# Substitutions in a three-helix minibinder against ribosomal protein S9

The target is bacterial 30S ribosomal protein S9, part of the small ribosomal subunit; the chain used here may be one domain of it.

Target sequence: MIGVQKVEVKVPKGEVPERGARKRAVARVWIWQKNNPNPTHEIFINRIPYDKYFQDKYLQIVVRRPFELTQRTEKYVVFATVEGGGPSAQAQAVAHGIAKALVKKEPDLRKILKLHGLLTRDPREVERKKYGRRKARKTQQWKKR

The binder is a 63-residue minibinder with three helices.

Starting binder sequence: SEENERFERELQELAQEFPELNIMDVYAESYAEVEARRARNGPTGDIADETMALAKAKLRAMQ

Folding the sequences together gives this model.
Amino acid sequence: MIGVQKVEVKVPKGEVPERGARKRAVARVWIWQKNNPNPTHEIFINRIPYDKYFQDKYLQIVVRRPFELTQRTEKYVVFATVEGGGPSAQAQAVAHGIAKALVKKEPDLRKILKLHGLLTRDPREVERKKYGRRKARKTQQWKKR
Amino acid sequence: SEENERFERELQELAQEFPELNIMDVYAESYAEVEARRARNGPTGDIADETMALAKAKLRAMQ
């Protein structure tokens, strides 16, 4: 058998989802640039709009946070599937996946998303650096002690 | 979940069948139409399944 698996892949076949995670929650996220400027629903989680899936307003804010930080709130339609964990972990997993998907579409967004902890599974690490002397390479202080 | 796996498979198939179209915009538009119809006439089944069926019909009509 010669050349049996010569599958032609000239055009990217479907979007590859970005994986987001938080604790036991895992999200798979696709984003597309929208053509309709004012759609009724822009974010779908588990096949339904995000505000029907997450009824808690705080969790809705968590899901939108990556778009707000990057000022991309009117540019993309989002589809995500999420499984595992509880509602808060799921919302954070979705937000993590959205942030990764944004960076894939627009690499210049990495710095602001990383700064606010949206590219890490445990955002508490960024909060600690914000308050501490974790600027990190501490060359001068250590030579005295 | 079987519903999420089927949904993801259907999205992948649509993206391959219609690589030049924004299938996500069509799904979102279809969801709003199905939602409005169900508000008038009552629920008829799984809203996501009805939405996907409508989206597929629209995409094929665009070709």

The site on the target combines strand residues R28, W30, W32, F44, V77, F79 and T81 with loops around K34–N36 and H41–P49, plus K52 in a helix. It is greasy and aromatic in the middle, with positive charge at R28, K34, R47 and K52. Structures and outcomes here are computed, not measured: a structure prediction model scores each modelled interface, and that score decides every call about binding. Each design below is compared with the incumbent, the best design so far.

1. What happens when helix 1 takes N4D + F7R + E8D and helix 2 takes Y27W? The design is predicted to be strongly damaging, and the incumbent stays. Before the change, N4 hydrogen-bonds to the target's N46 and E83, F7 packs against R47 and F79, E8 pairs with R28, and Y27 sits on F44 and F79. The new model has no reliable placement, so the new contacts cannot be read. F7R puts a positive charge where the binder faces the target's R47, a likely source of repulsion, but four substitutions arrive together and none can be blamed alone.

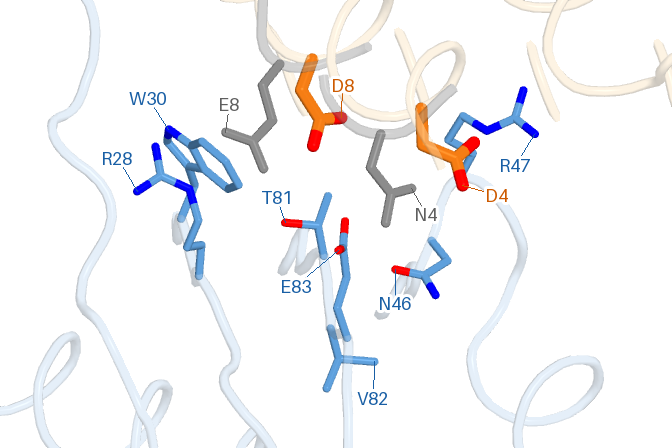
N4D and E8D near target residues R28, W30, N46, R47 and E83, with the variant laid onto the earlier pose; old side chains are gray, new ones orange and the target's blue. The close-ups each come from a single predicted structure, whose polar contacts are dashed; only those that persist from model to model count as bonds in the text.

2. Can the binder take N22E in the loop before helix 2, Y27N in that helix, D46E in the next loop and A48L in helix 3? By the score this design is far inferior, and the incumbent stays. N22 starts with a hydrogen bond to the backbone of the target's Q33, Y27 covers F44 and F79, D46 forms a salt bridge with R47, and A48 rests on R47. Again the model gives no trustworthy pose. Y27N trades an aromatic ring for a small polar group beside greasy residues, which probably hurts, though the set does not isolate it.

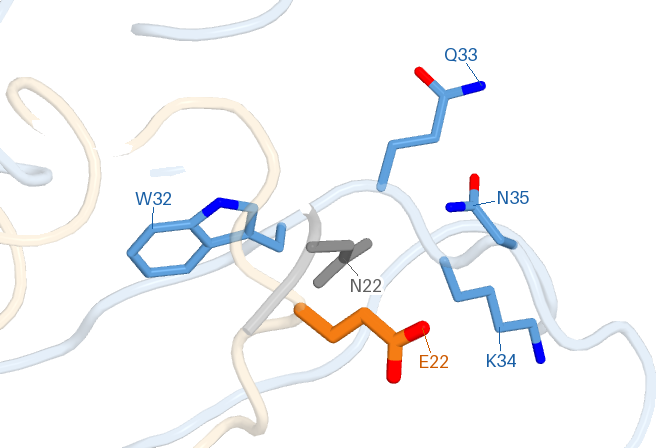
N22E near target residues W32, Q33, K34 and N35, with the variant laid onto the earlier pose.

3. How does the binder respond to F7N in helix 1, M24P and E35D in helix 2, and A48K in helix 3? The complex is predicted to be heavily destabilized, so the incumbent is kept. F7 and M24 both pack on the target's F79, M24 also reaches W32 and V77, E35 bonds to H41 and K52, and A48 touches R47. None of these contacts can be followed into the new model, whose placement is unreliable. Proline commonly disrupts a helix, so M24P is a plausible contributor, but the share of each substitution is unknown.

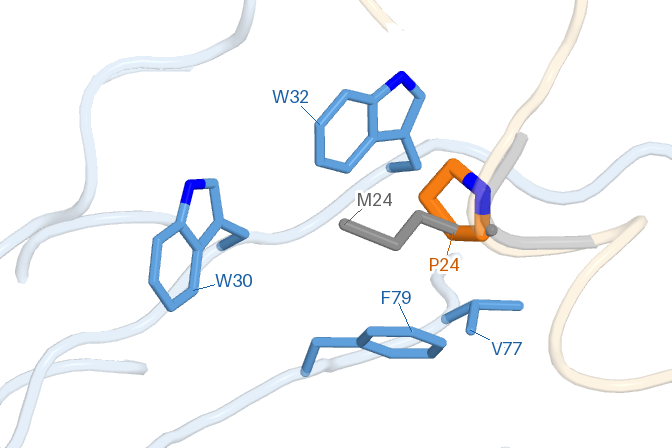
M24P near target residues W30, W32, V77 and F79, with the variant laid onto the earlier pose.

4. Position 15, near the end of helix 1, holds a small alanine that only grazes the target's G14. What does A15M do? It is predicted to be advantageous, and M15 is carried forward in the new incumbent. The longer side chain now packs on the target's G14, E15 and W32. The likely reason is size and greasiness: methionine can cover an aromatic surface that alanine does not reach.

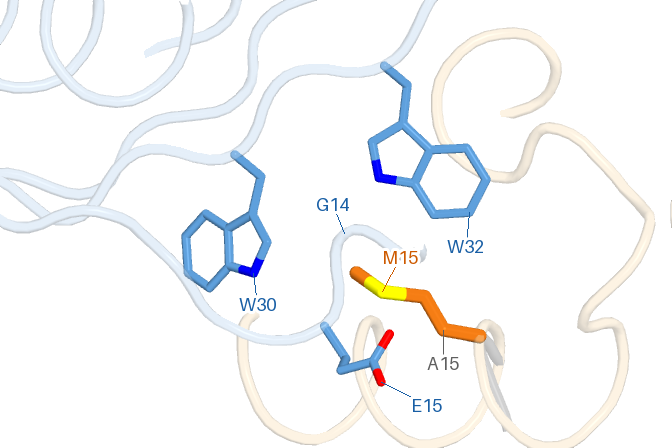
A15M near target residues G14, E15, W30 and W32.

5. E35, in helix 2, hydrogen-bonds to the target's H41 and forms a salt bridge with K52. Would E35D, one carbon shorter, serve as well? It ranks far lower, and the incumbent stays. D35 keeps the salt bridge with K52 but loses the bond to H41. The pose also shifts: D25 gives up its packing on K34 and its hydrogen bond to the backbone of N36, and Y31 no longer packs on H41. Aspartate is probably too short to serve both partners without moving the binder.

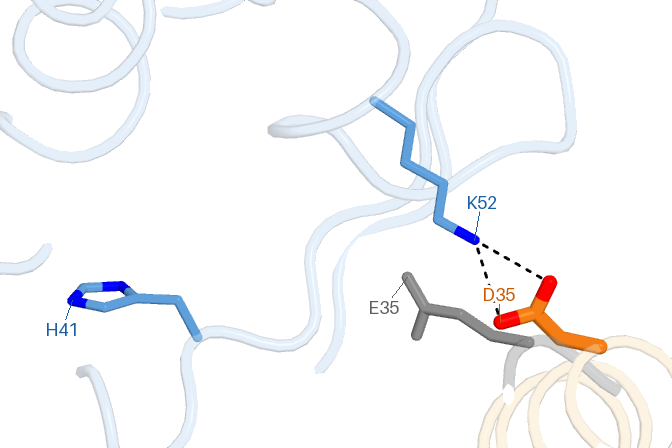
E35D near target residues H41 and K52.

6. What if the same side chain keeps its length but loses its charge, as in E35Q? This too is predicted to be severely harmful, and E35 remains. Q35 makes only faint contact with the target's H41 and K52, and D25 loses its packing on K34 and N35. A neutral side chain cannot form a salt bridge with K52, which is the likely cost. Set beside E35D, this suggests that length and charge both matter here.

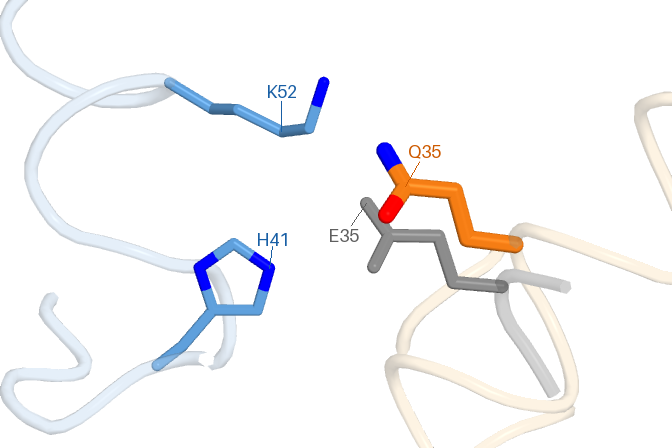
E35Q near target residues H41 and K52.

7. At the start of the chain, the backbone of S1 hydrogen-bonds to the target's E83. Does S1H disturb that? Yes: the design is far inferior by the score, and S1 stays. H1 has only marginal contact with E83, and the backbone bond is gone. The bulkier side chain may displace the chain end, though one lost bond hardly seems enough to explain so large a drop.

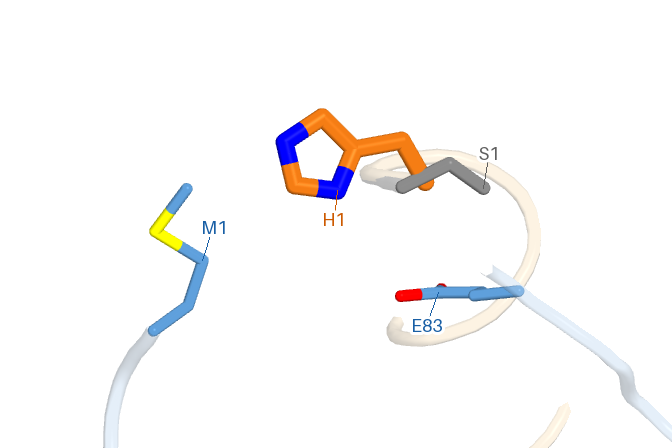
S1H near target residues M1 and E83, with the old binder laid onto the new pose.

8. A48 lies at the start of helix 3, packed on the target's R47. How does the binder fare with A48G? The substitution is predicted to destabilize the complex strongly, and A48 is retained. G48 hardly meets R47, E3 loses its salt bridge with R47, and D25 stops packing on K34 and comes near the like-charged E42. N4 gains contacts with N46 and R47, but they do not rescue the score. Glycine lacks alanine's methyl group and makes helices more flexible, so both contact and support may suffer.

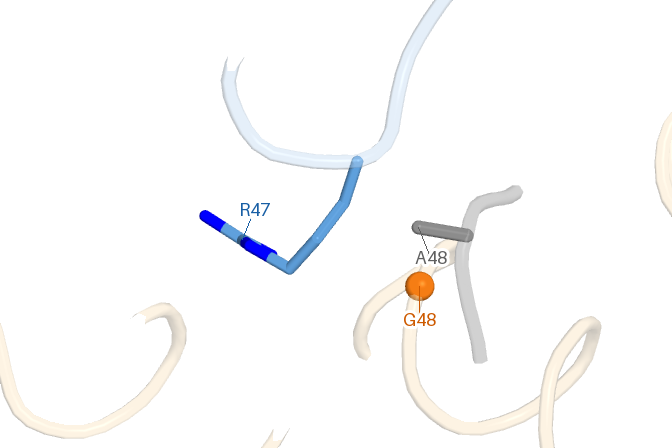
A48G near target residue R47.

9. E8, in the middle of helix 1, forms a salt bridge with the target's R28, hydrogen-bonds to T81, and packs on R28, W30 and T81. Can E8D do the same job? It is predicted to be very damaging, and E8 stays. D8 keeps the salt bridge and the packing on W30 but loses its contacts with T81; elsewhere, D25 loses its bond to the backbone of N36. The shorter acid likely cannot span R28 and T81 together.

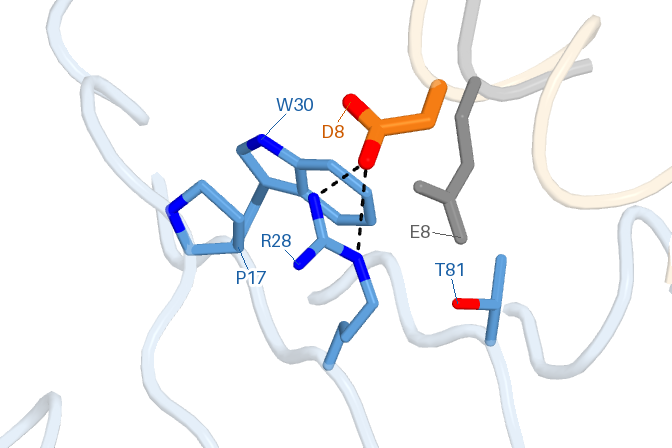
E8D near target residues P17, R28, W30 and T81.

10. M24, early in helix 2, packs on the target's W30, W32, V77 and F79. What follows from M24G, which removes the whole side chain? The design ranks higher, and G24 joins M15 in the new incumbent. G24 itself has little contact, and Y27 loses its hydrogen bond to the backbone of R47. In exchange, L11 now packs on W32, M15 on W30 and N4 on N46. Removing bulk probably lets these neighbors settle closer to the target, which would outweigh the lost methionine.

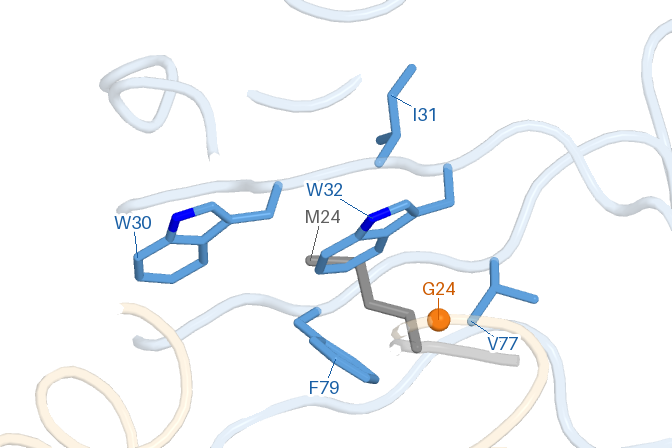
M24G near target residues W30, W32, V77 and F79.

11. D46, in the loop before helix 3, forms a salt bridge with the target's R47. Is D46L acceptable there? It is predicted to be harmful, though less drastically than many of the designs above, and D46 stays. L46 has no lasting contact with the target, D49 loses its own salt bridge with R47, and N4 loses its bond to E83. A greasy side chain cannot pair with a positive one, which fits the decline.

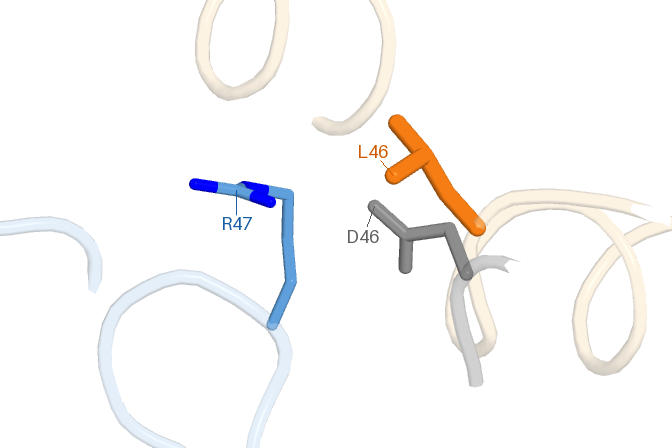
D46L near target residue R47.

12. Next come E8W in helix 1, E20M in the following loop, and I23D + D25Y in helix 2. How does this design rank? Far lower, and the incumbent is unchanged. The original E8 holds R28 and T81, I23 packs on the target's W32, and D25 bonds to the backbone of N35 and N36, while E20 has no steady contact. The modelled placement is unreliable. E8W discards the charge facing R28 and I23D puts charge against an aromatic ring, both plausible costs, but the blame cannot be divided.

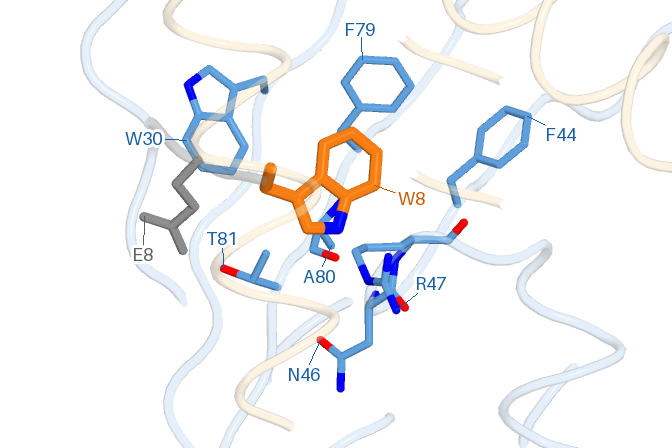
E8W near target residues W30, R47, F79 and T81, with the variant laid onto the earlier pose.

13. R6, in helix 1, has no steady contact with the target. Does R6Q change anything? It is predicted to be tolerated, with a score about level, so the incumbent stays. Q6 makes no steady contact either, and the only recorded loss is N4's packing on N46. A side chain that does little at the interface can probably be exchanged at little cost.

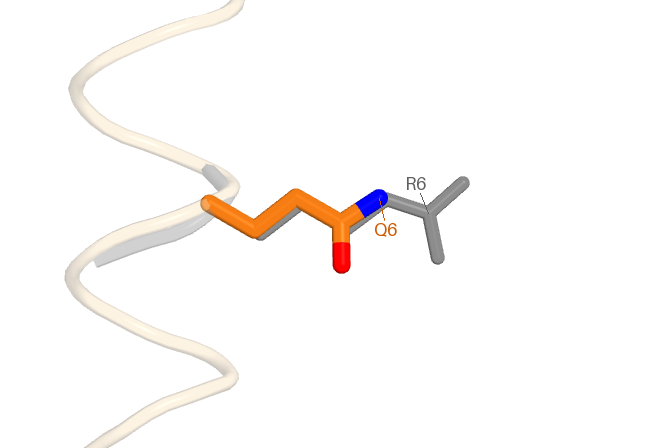
R6Q, with no target residue close enough to be drawn.

14. N22 packs on the target's W32 and hydrogen-bonds to the backbone of Q33. Will N22D hold the same corner? The substitution is predicted to be harmless, neither gaining nor losing appreciably, and N22 remains. D22 keeps W32 but bonds to N35 in place of Q33. Y27 regains its bond to the backbone of R47, while N4 stops packing on N46. Both side chains are small and polar, so one hydrogen bond seems to stand in for another.

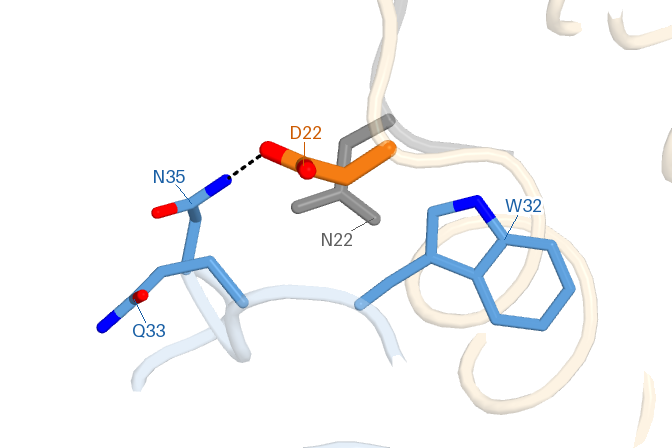
N22D near target residues W32, Q33 and N35.

15. What does the combination N4D + G24F + D46N + A48I do? It is predicted to destabilize the complex severely, and the incumbent stays. F24 packs broadly on the target's W30, W32, V77 and F79, and I48 still touches R47. Yet N46 loses the salt bridge with R47, L11 and I23 lose their packing on W32, and D4, though paired with R47, sits near the like-charged E83. The bulky F24 may crowd its neighbors, but the four effects cannot be separated.

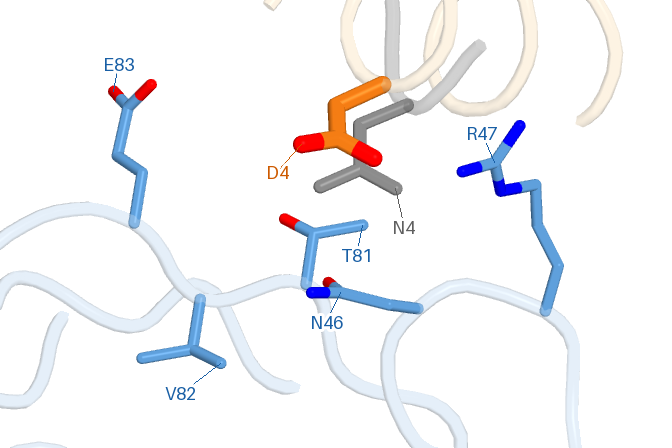
N4D near target residues N46, R47, T81 and E83.

16. E3P falls near the start of helix 1, F18Y and E20D in the loop after it, and A57E in helix 3. Is this design an improvement? It is superior by the score, and all four substitutions enter the new incumbent. The contacts do not explain why: P3 gives up E3's packing and salt bridge with the target's R47, N4 loses its bond to E83, and the other three positions have no steady contact before or after. Any benefit may lie within the binder itself, and no single substitution earns the credit.

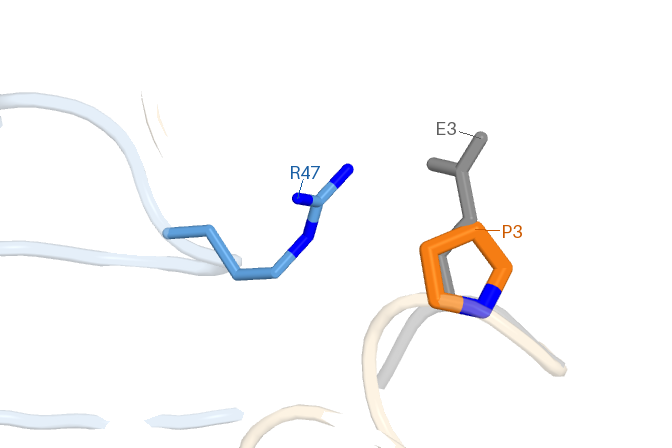
E3P near target residue R47.

17. Suppose P3E + M15A + G24M restore three earlier residues while N22D is added. Where does the design land? Far below the incumbent, which stays. E3 recovers its salt bridge with the target's R47, and D22 bonds to N35, but A15 loses all steady contact, M24 packs only on W32, and L11 lets go of W32. Losing M15's greasy cover over W30 and W32 is a likely part of the cost, although the four changes come as a set.

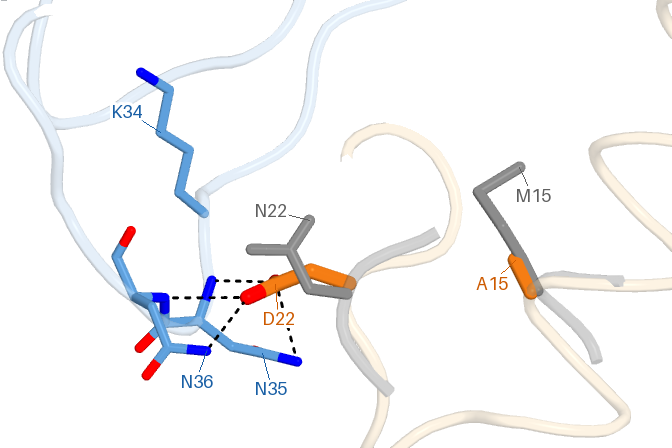
N22D and M15A near target residues K34, N35 and N36, with the old binder laid onto the new pose.

18. Can the greasy core be rebuilt with L11M + I23V + G24F, alongside N4D? The design is predicted to be highly damaging, and the incumbent stands. There, L11 packs on the target's W30, W32 and F79, I23 packs on W32, and N4 bonds to N46. No dependable pose emerges to show what replaces these contacts. G24F adds bulk where glycine leaves room, a possible source of strain, but the result belongs to all four together.

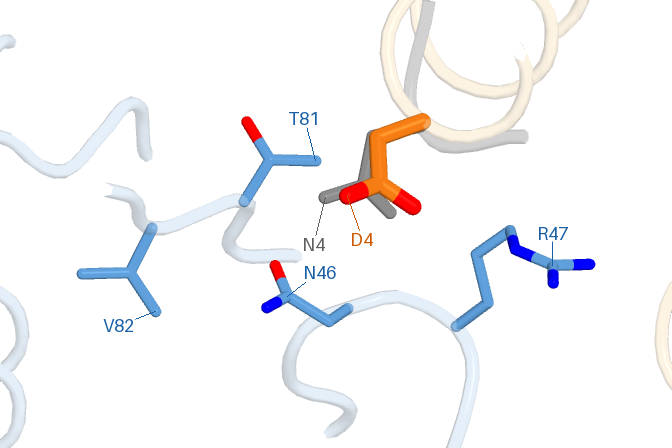
N4D near target residues N46, R47, T81 and V82, with the variant laid onto the earlier pose.

The best design overall is therefore the one with A15M, M24G and E3P + F18Y + E20D + A57E, predicted to be far superior to the start.

Final binder sequence: SEPNERFERELQELMQEYPDLNIGDVYAESYAEVEARRARNGPTGDIADETMALAKEKLRAMQ

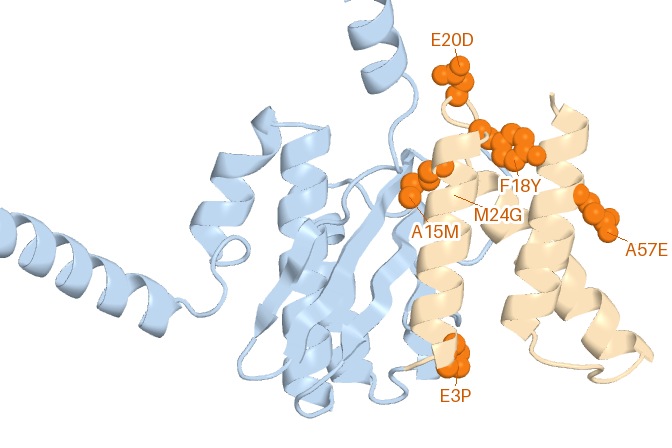
The whole final complex, with the target pale blue, the binder pale orange and the side chains that differ from the start shown as orange spheres.

What does this target want from a binder? The predictions favor greasy side chains over W30 and W32: M15 helps when tested alone, and L11 and I23 share that surface. They favor glycine at 24, since M24G helps alone, while designs returning methionine or adding phenylalanine there all fail in company. Glutamate suits positions 8 and 35, where R28 with T81, and K52 with H41, appear to need both charge and reach; aspartate is too short at either, and glutamine fails at 35. Near R47, an acid at 46 and alanine at 48 are favored: leucine at 46 and glycine at 48 each hurt alone, while larger residues at 48 appear only in failed combinations. F7 and Y27 supply aromatic cover for F79, and D25 holds the K34–N36 loop, but their replacements are never tested singly. Position 22 accepts asparagine or aspartate, and position 6 accepts arginine or glutamine. What to avoid is shortening the key acids, losing charge opposite K52 or R47, and crowding position 24. N4D also deserves caution, because it appears only in failing sets and may place an acid near E83.